# Mutations in an antibody Fv modelled against a TonB family protein

The starting design was an antibody Fv modelled against strands and adjoining loops of an energy transducer TonB family protein from Steroidobacter. All structures and binding effects were computational predictions, not measurements.

Target: MLHEVTPDVPEKISQKIQGHVHVTVRVLVDPTGDVTGVLMENPGPSKYFARLADNAAREWQFIPEDSERARVWLVTFVFTRDGVSTRAIEQ

Starting design: VH: QVQLQQSGPGLVKPSQTLSLTCAISGDSITNSTYTWNWIRQSPSRGLEWLGRIYYSNFWFNDYALSVKSRITINPDTSKNQFSLQLNSVTPEDTAVYYCARGNFYLAPAFDIWGQGTLVTVSS VL: DIQMTQSPSSLSASVGDRVTITCRASQTIKKGLAWYQQKPGKAPKLLIYAASKLQSGVPSRFSGSGSGTDFTLTISSLQPEDFATYYCQQYYNDYTFGQGTKVEIK

Folding the sequences together gives this model.
């Protein structure tokens, strides 16, 4: 059961977005599915959206997994005028 | 085998800039697994994280709010080193300064530390 | 700013004793906690990360437990080389350290 957290972007700000703003963060996930570490991977063109992505990623919940291996994901946030979409790729 | 070696002056006058350097051996400053941190320790404040720099296709800096207006951390990739500059120091900045490696896979705890440099801010 | 409070601030113990040190966070840090050992004149040394995981090269008499706000470092049988000051540190959001717990020989 994955719980994806998307940032809240005020409509006044989202309406000004032209095209697609991509922010990628690297997250470390523990066996319980909690995010325990976040580093910036691609900050995009805006410190504002980069901070929103970082804050949201810390609140993500991944499916619990018994693996002893480190669980690392790249989470990409795509900010558009119409909303925020996400994708996650396990490393 | 990874070691952090600190250098820099131990005495700085008030209002001047504190400058320290940390040299990395046994690993690359551009290895995206690691963050490169400055931490200080004083009797009045205890251990205090000041900031970090790290590389992942881009250079990233993060600074503690308490020093954000006065701190700069820079890499020097040709020498495999990173620096600390703290402007406008006062006696309250007297501390032992450490550089430390943060390891992302340790979430990211500081797994390797420099030897420490006592910096005294005094007239 | 997440505050970290250690208990006790100091303790006296004998070789062979079981020692327990606690650390409390002012808000949840999940398992984003490390424990360090520091001897006089030396840099801190990482013992435990992610609240309970033993760092490579650290003796198995050291263990950590807890999540959320309450955390414990345990030394199951104190050795002469374990007399030191111990610090907890959260890395869930920002980085803050506890004030330390000094373990002295009785």
């Amino acid at each position: 059961m994955l719980h994806e957290v998307t940032p809240d972007v005020p409509e006044k700000i989202s309406q000004k977005i032209q095209g697609h703003v991509h922010v990628t963060v690297r997250v470390l996930v523990d066996p319980t599915g909690d995010v325990t570490g976040v580093l910036m991977e691609n900050p995009g063109p805006s410190k504002y959206f980069a901070r929103l992505a970082d804050n949201a990623a810390r609140e993500w919940q991944f499916i619990p997994e018994d693996s002893e291996r480190a669980r690392v994901w790249l989470v990409t946030f795509v900010f558009t005028r119409d909303g925020v979409s996400t994708r996650a790729i396990e490393q | 085998q990874v070691q952090l070696q600190q250098s820099g002056p131990g005495l700085v006058k008030p209002s001047q800039t504190l400058s320290l350097t940390c040299a990395i051996s046994g690993d690359s400053i551009t290895n995206s697994t690691y963050t490169w941190n400055w931490i200080r320790q004083s009797p009045s404040r205890g251990l205090e994280w000041l900031g970090r720099i790290y590389y992942s296709n881009f250079w990233f800096n993060d600074y503690a709010l308490s020093v954000k207006s006065r701190i700069t951390i820079n890499p020097d990739t040709s020498k495999n080193q990173f620096s600390l500059q703290l402007n406008s120091v006062t006696p309250e900045d007297t501390a032992v300064y450490y550089c430390a490696r943060g390891n992302f896979y340790l979430a990211p705890a500081f797994d390797i530390w420099g030897q420490g440099t006592l910096v005294t801010v005094s007239s | 700013d997440i505050q970290m409070t250690q208990s006790p601030s100091s303790l006296s113990a004998s070789v062979g004793d079981r020692v327990t040190i606690t650390c409390r966070a002012s808000q949840t840090i999940k398992k984003g906690l490390a424990w360090y050992q520091q001897k006089p004149g030396k840099a801190p040394k990482l013992l435990i990360y992610a609240a309970s995981k033993l760092q490579s090269g650290v003796p198995s008499r050291f263990s950590g437990s807890g999540s959320g706000t309450d955390f414990t470092l345990t030394i199951s049988s104190l050795q002469p080389e374990d007399f030191a000051t111990y610090y907890c540190q959260q890395y869930y959001n920002d980085y803050t350290f506890g004030q330390g717990t000094k373990v002295e020989i009785k």

Numbering is sequential along each chain. Heavy-chain Phe104, in CDR-H3, lay against target Arg26, Val27, Leu28, Leu39 and Val72, while CDR-H2 followed the target from Leu39 to Pro43. Light-chain Lys30 and Tyr92 reached target Asp34 and Arg58, respectively. Each trial mutated the best design so far, the incumbent.

## Heavy-chain S32G/F104D

With S32G/F104D, the modelled complex seemed far more loosely bound. Heavy-chain Ser32 had formed a backbone hydrogen bond with target Arg26, and heavy-chain Phe104 had covered a largely hydrophobic patch. The mutant could not be placed reliably, so the cost of burying aspartate there was only a possible explanation.

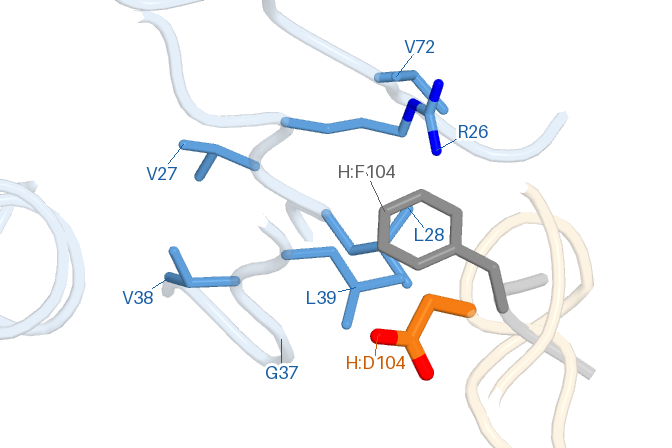
Heavy-chain F104D near target Arg26, Leu28 and Leu39, with the old side chain gray, the new one orange and target residues blue. Here and below, any dashes link polar atoms that lie close in one sampled model; a bond that most other predictions lack is treated as absent in the text.

## Heavy-chain S32N/F58I

Following S32N/F58I, the target was predicted to be bound about as well as by the incumbent, which stayed. Heavy-chain Asn32 kept the backbone hydrogen bond to target Arg26 and added packing there. Heavy-chain Ile58 met target Pro43, as phenylalanine had.

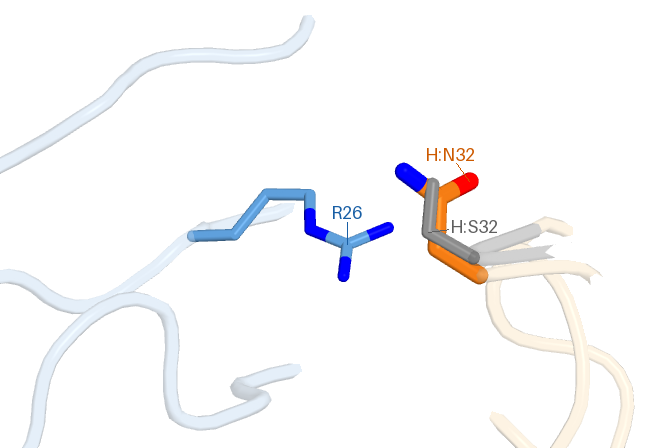
Heavy-chain S32N beside target Arg26.

## Heavy-chain Y54F/F58G

Y54F/F58G was predicted to be affinity-reducing. Lacking the hydroxyl, heavy-chain Phe54 lay against target Leu39 and Met40 but lost the hydrogen bond to the Met40 backbone. Heavy-chain Gly58 gave up the contact with target Pro43. Either loss could have mattered.

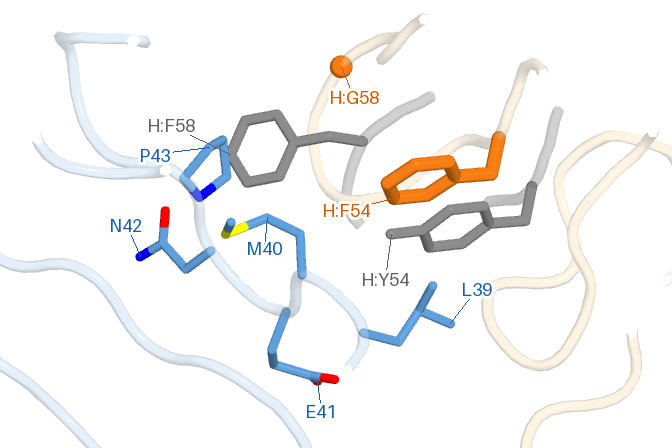
Heavy-chain Y54F/F58G with target Leu39, Met40 and Pro43.

## Heavy-chain S56T/P108L

Predicted binding improved after S56T/P108L, and this design became the incumbent. Heavy-chain Thr56 traded serine's hydrogen bonds to target Arg26 and Glu41 for packing against Glu41 and a bond to its backbone. Heavy-chain Leu108 reached target Leu39, whereas proline had made no consistent contact. These gains may have outweighed the losses, which included light-chain Lys30 leaving target Asp34.

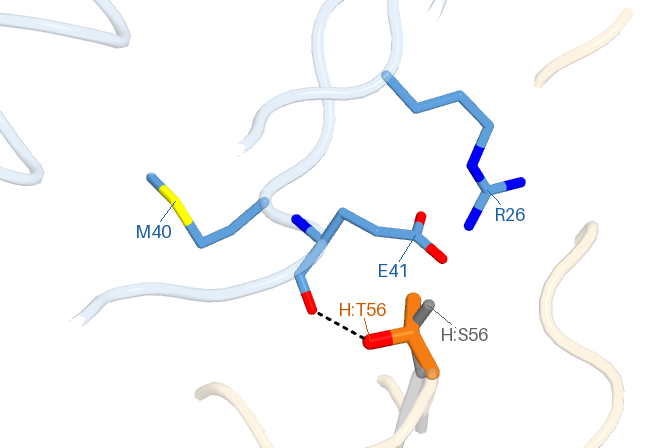
Heavy-chain S56T with target Arg26, Met40 and Glu41.

## Heavy-chain F60Y/F104Y

Computed affinity following F60Y/F104Y decreased sharply relative to the new incumbent. Heavy-chain Tyr60 retained contact with target Met40 and Pro43. Heavy-chain Tyr104 hydrogen-bonded to the target's Val27 and Leu28 backbone but stopped packing against Val27 and Val72. Heavy-chain Tyr105 also left Val72, and light-chain Lys31 lost its salt bridge to target Asp30 and hydrogen bond to Thr32. The new bonds apparently did not compensate.

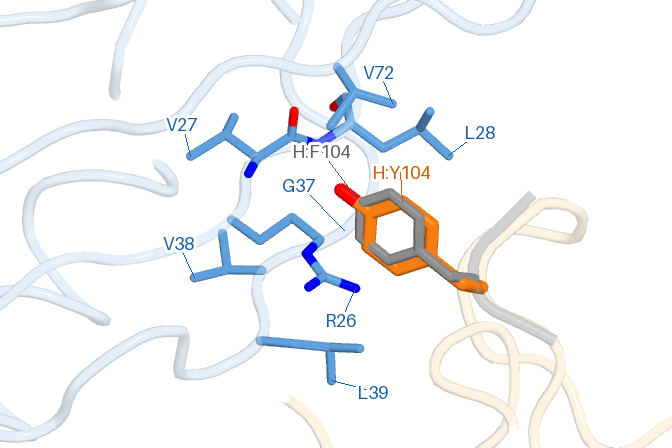
Heavy-chain F104Y with target Val27, Leu28 and Val72.

## Heavy-chain A107M/light-chain Y92L

A107M/Y92L greatly weakened predicted affinity. Heavy-chain Met107 touched target Thr36, as alanine had. Light-chain Leu92 kept the backbone hydrogen bond to target Arg58 but lost tyrosine's bond to Glu59. Light-chain Lys31 also released target Asp30 and Thr32, and these losses possibly outweighed new heavy-chain hydrogen bonds to target Arg26 and Glu41.

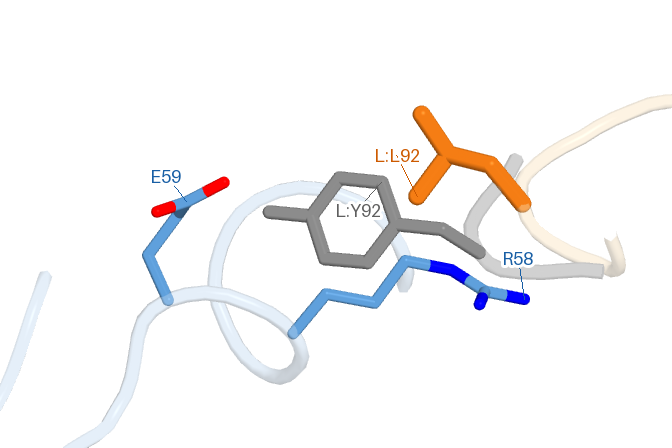
Light-chain Y92L with target Arg58 and Glu59.

## Heavy-chain N57F/Y105R

With N57F/Y105R, the modelled complex appeared much more loosely bound. Heavy-chain position 57 only grazed the target before and after. Heavy-chain Tyr105 had rested on target Ala70 and Val72, whereas arginine found no lasting contact, suggesting that a flexible, charged side chain suited this nonpolar surface poorly.

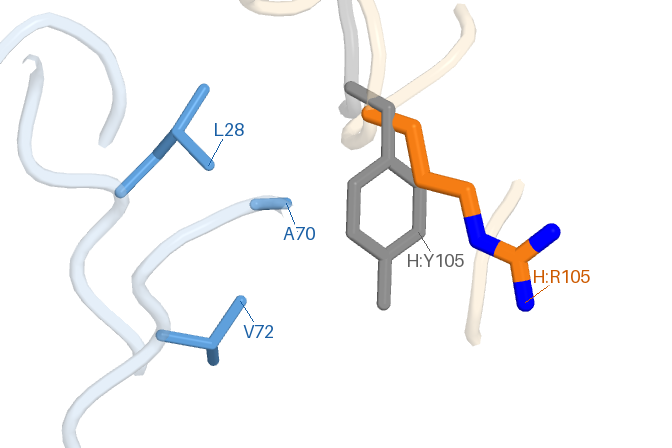
Heavy-chain Y105R with target Leu28, Ala70 and Val72.

## Heavy-chain F58Y/A107I

Following F58Y/A107I, the target was expected to be bound far less well than by the incumbent. Heavy-chain Tyr58 added target Asn42 to its Pro43 contact, and heavy-chain Ile107 added target Leu28 to Thr36. However, light-chain Lys31 lost target Asp30 and Thr32, as in the A107M trial, so bulk at 107 may have disturbed the light chain's placement.

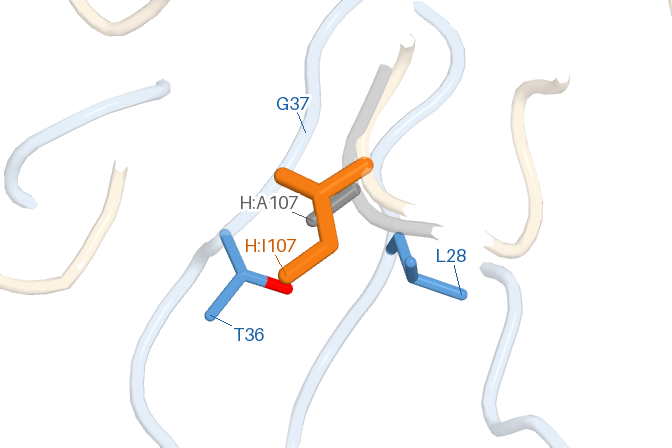
Heavy-chain A107I with target Leu28, Thr36 and Gly37.

## Heavy-chain F104V/light-chain Y92D

F104V/Y92D was computed to be strongly affinity-reducing. Of phenylalanine's target partners, heavy-chain Val104 retained only Leu28, probably being too short to span the patch. Light-chain Asp92 lost the hydrogen bonds to target Arg58 and Glu59. Polar contacts elsewhere, to target Arg26, Asp30 and the Glu41 backbone, also disappeared.

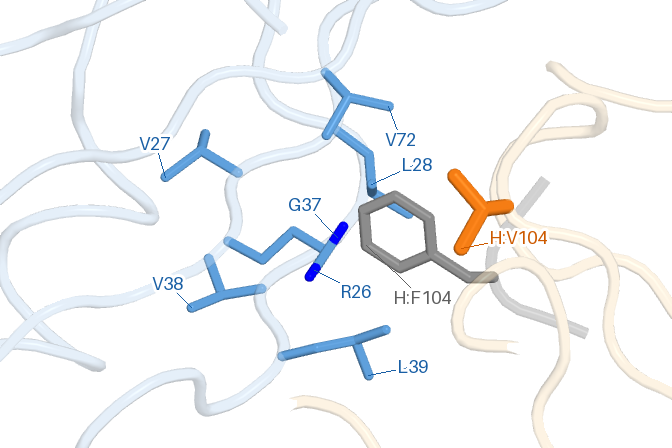
Heavy-chain F104V with target Arg26, Leu28 and Leu39.

## Heavy-chain T35L/L108P

Predicted binding deteriorated markedly after T35L/L108P. Heavy-chain Leu35 met target Leu39, as threonine had, but the restored heavy-chain Pro108 left that residue and merely brushed target Thr36. Heavy-chain Phe104 shifted its contacts, and heavy-chain Thr56 lost target Glu41. This was consistent with a useful leucine at 108, although crowding at 35 remained possible.

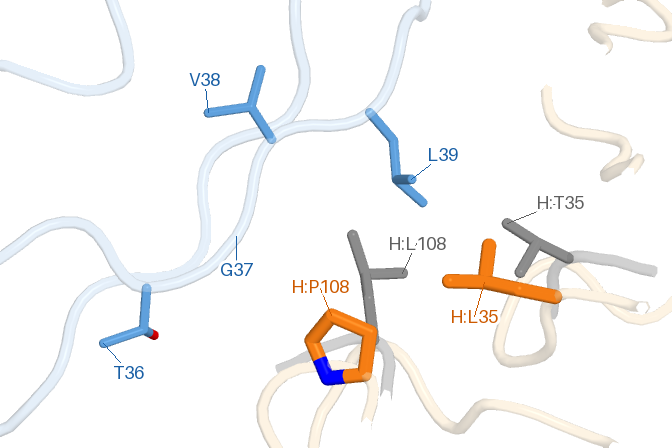
Heavy-chain T35L/L108P with target Thr36 through Leu39.

## Heavy-chain Y54H/F58Y

Computed affinity was roughly maintained following Y54H/F58Y, and the incumbent stayed. Heavy-chain His54 preserved packing against target Leu39 and the Met40 backbone hydrogen bond, which phenylalanine could not make. Heavy-chain Tyr58 left target Pro43 and only skimmed Glu41 and Asn42, suggesting that its Pro43 contact was dispensable.

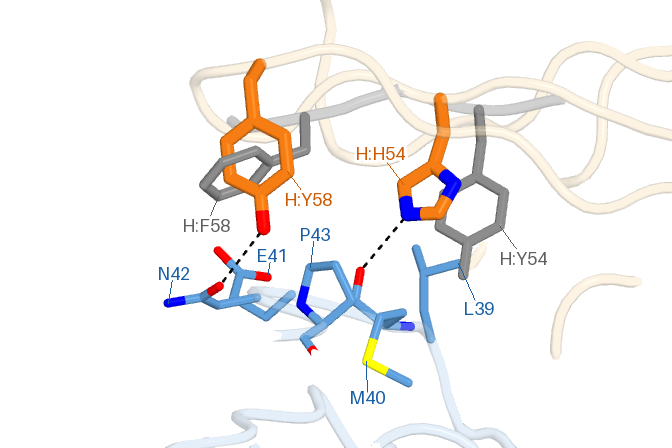
Heavy-chain Y54H/F58Y with target Leu39 through Pro43.

## Heavy-chain F104I/L108R

F104I/L108R severely weakened predicted affinity. Heavy-chain Ile104, like valine, held only target Leu28. Heavy-chain Arg108 exchanged target Leu39 for Leu28 and Gly37 and approached target Arg58, where like charges may have repelled. Light-chain Lys31 again lost target Asp30 and Thr32.

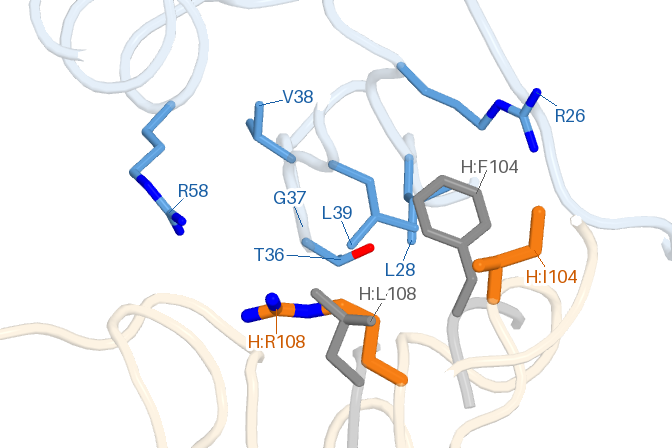
Heavy-chain F104I/L108R with target Leu28, Leu39 and Arg58.

## Heavy-chain F104Y/L108W

With F104Y/L108W, the modelled complex seemed far less tightly bound. Both replaced residues had lain against target Leu39. Larger side chains might have crowded that site, but no dependable pose emerged to explain the result.

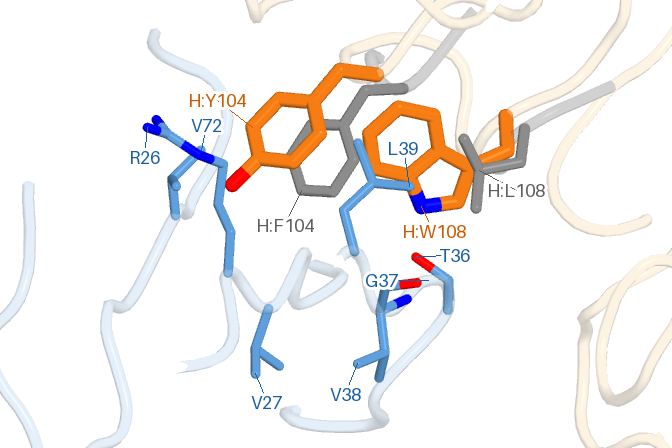
Heavy-chain F104Y/L108W with target Arg26, Thr36 and Leu39.

## Heavy-chain F60L/light-chain Y91D

Following F60L/Y91D, the target was predicted to be bound better than by the incumbent, and both mutations were carried forward. Heavy-chain Leu60 kept phenylalanine's contacts with target Met40 and Pro43. Light-chain Asp91, like tyrosine, made only marginal contact with target Arg58. Charge attraction was conceivable, but the contacts did not explain the gain.

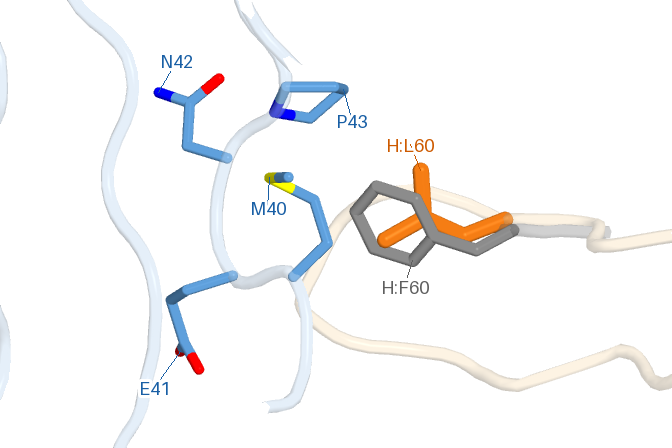
Heavy-chain F60L with target Met40 and Pro43.

## Light-chain D91G/Y92F

D91G/Y92F was predicted to be approximately affinity-neutral and was not adopted. Light-chain Gly91 still grazed target Arg58, arguing against an essential charge at 91. Light-chain Phe92 lost the hydrogen bond to target Glu59 but kept its packing and backbone bond with Arg58, suggesting that the ring mattered more than the hydroxyl.

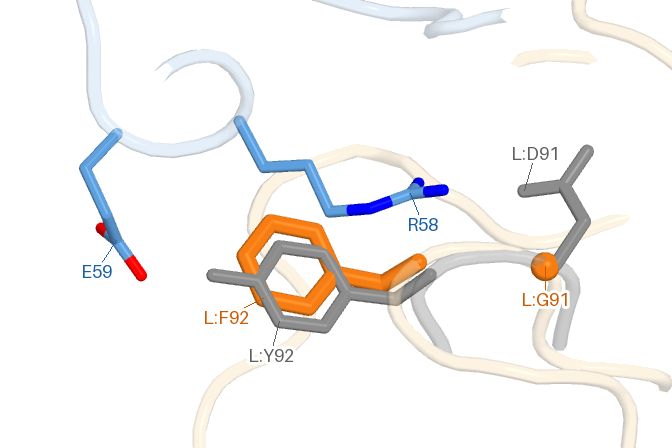
Light-chain D91G/Y92F with target Arg58 and Glu59.

## Heavy-chain S56T/F60L/P108L with light-chain Y91D

The best design overall combined these mutations and was predicted to bind far better than the starting design.

Final design: VH: QVQLQQSGPGLVKPSQTLSLTCAISGDSITNSTYTWNWIRQSPSRGLEWLGRIYYTNFWLNDYALSVKSRITINPDTSKNQFSLQLNSVTPEDTAVYYCARGNFYLALAFDIWGQGTLVTVSS VL: DIQMTQSPSSLSASVGDRVTITCRASQTIKKGLAWYQQKPGKAPKLLIYAASKLQSGVPSRFSGSGSGTDFTLTISSLQPEDFATYYCQQDYNDYTFGQGTKVEIK

In its confidently modelled interface, light-chain Lys31 formed salt bridges with target Asp30 and Asp34. Heavy-chain framework Lys68 lay near target Arg51, a possible remaining repulsion.

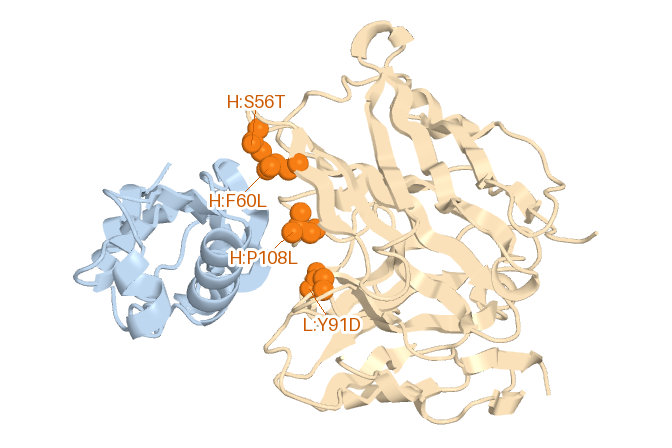
The final complex, with the target pale blue, the binder pale orange and side chains differing from the start as orange spheres.

Because mutations always came in pairs, preferences at single positions were inferences. In the heavy chain, the predictions favored a hydrophobic CDR-H3: Phe104 across the target's Leu28, Leu39 and Val72 patch, Tyr105 beside it, a small Ala107, and Leu108 against target Leu39. In CDR-H2, they favored a hydrogen-bonding ring at 54, threonine at 56 for the target's Glu41 backbone, and leucine at 60. In the light chain, they favored Lys31 facing the target's aspartates and an aromatic residue at 92 against target Arg58.

The predictions disfavored designs that replaced heavy-chain Phe104, even with tyrosine, enlarged position 107, placed arginine at 105 or 108, or put tryptophan at 108. Added contacts did not rescue predicted affinity in any design where light-chain Lys31 lost its salt bridge.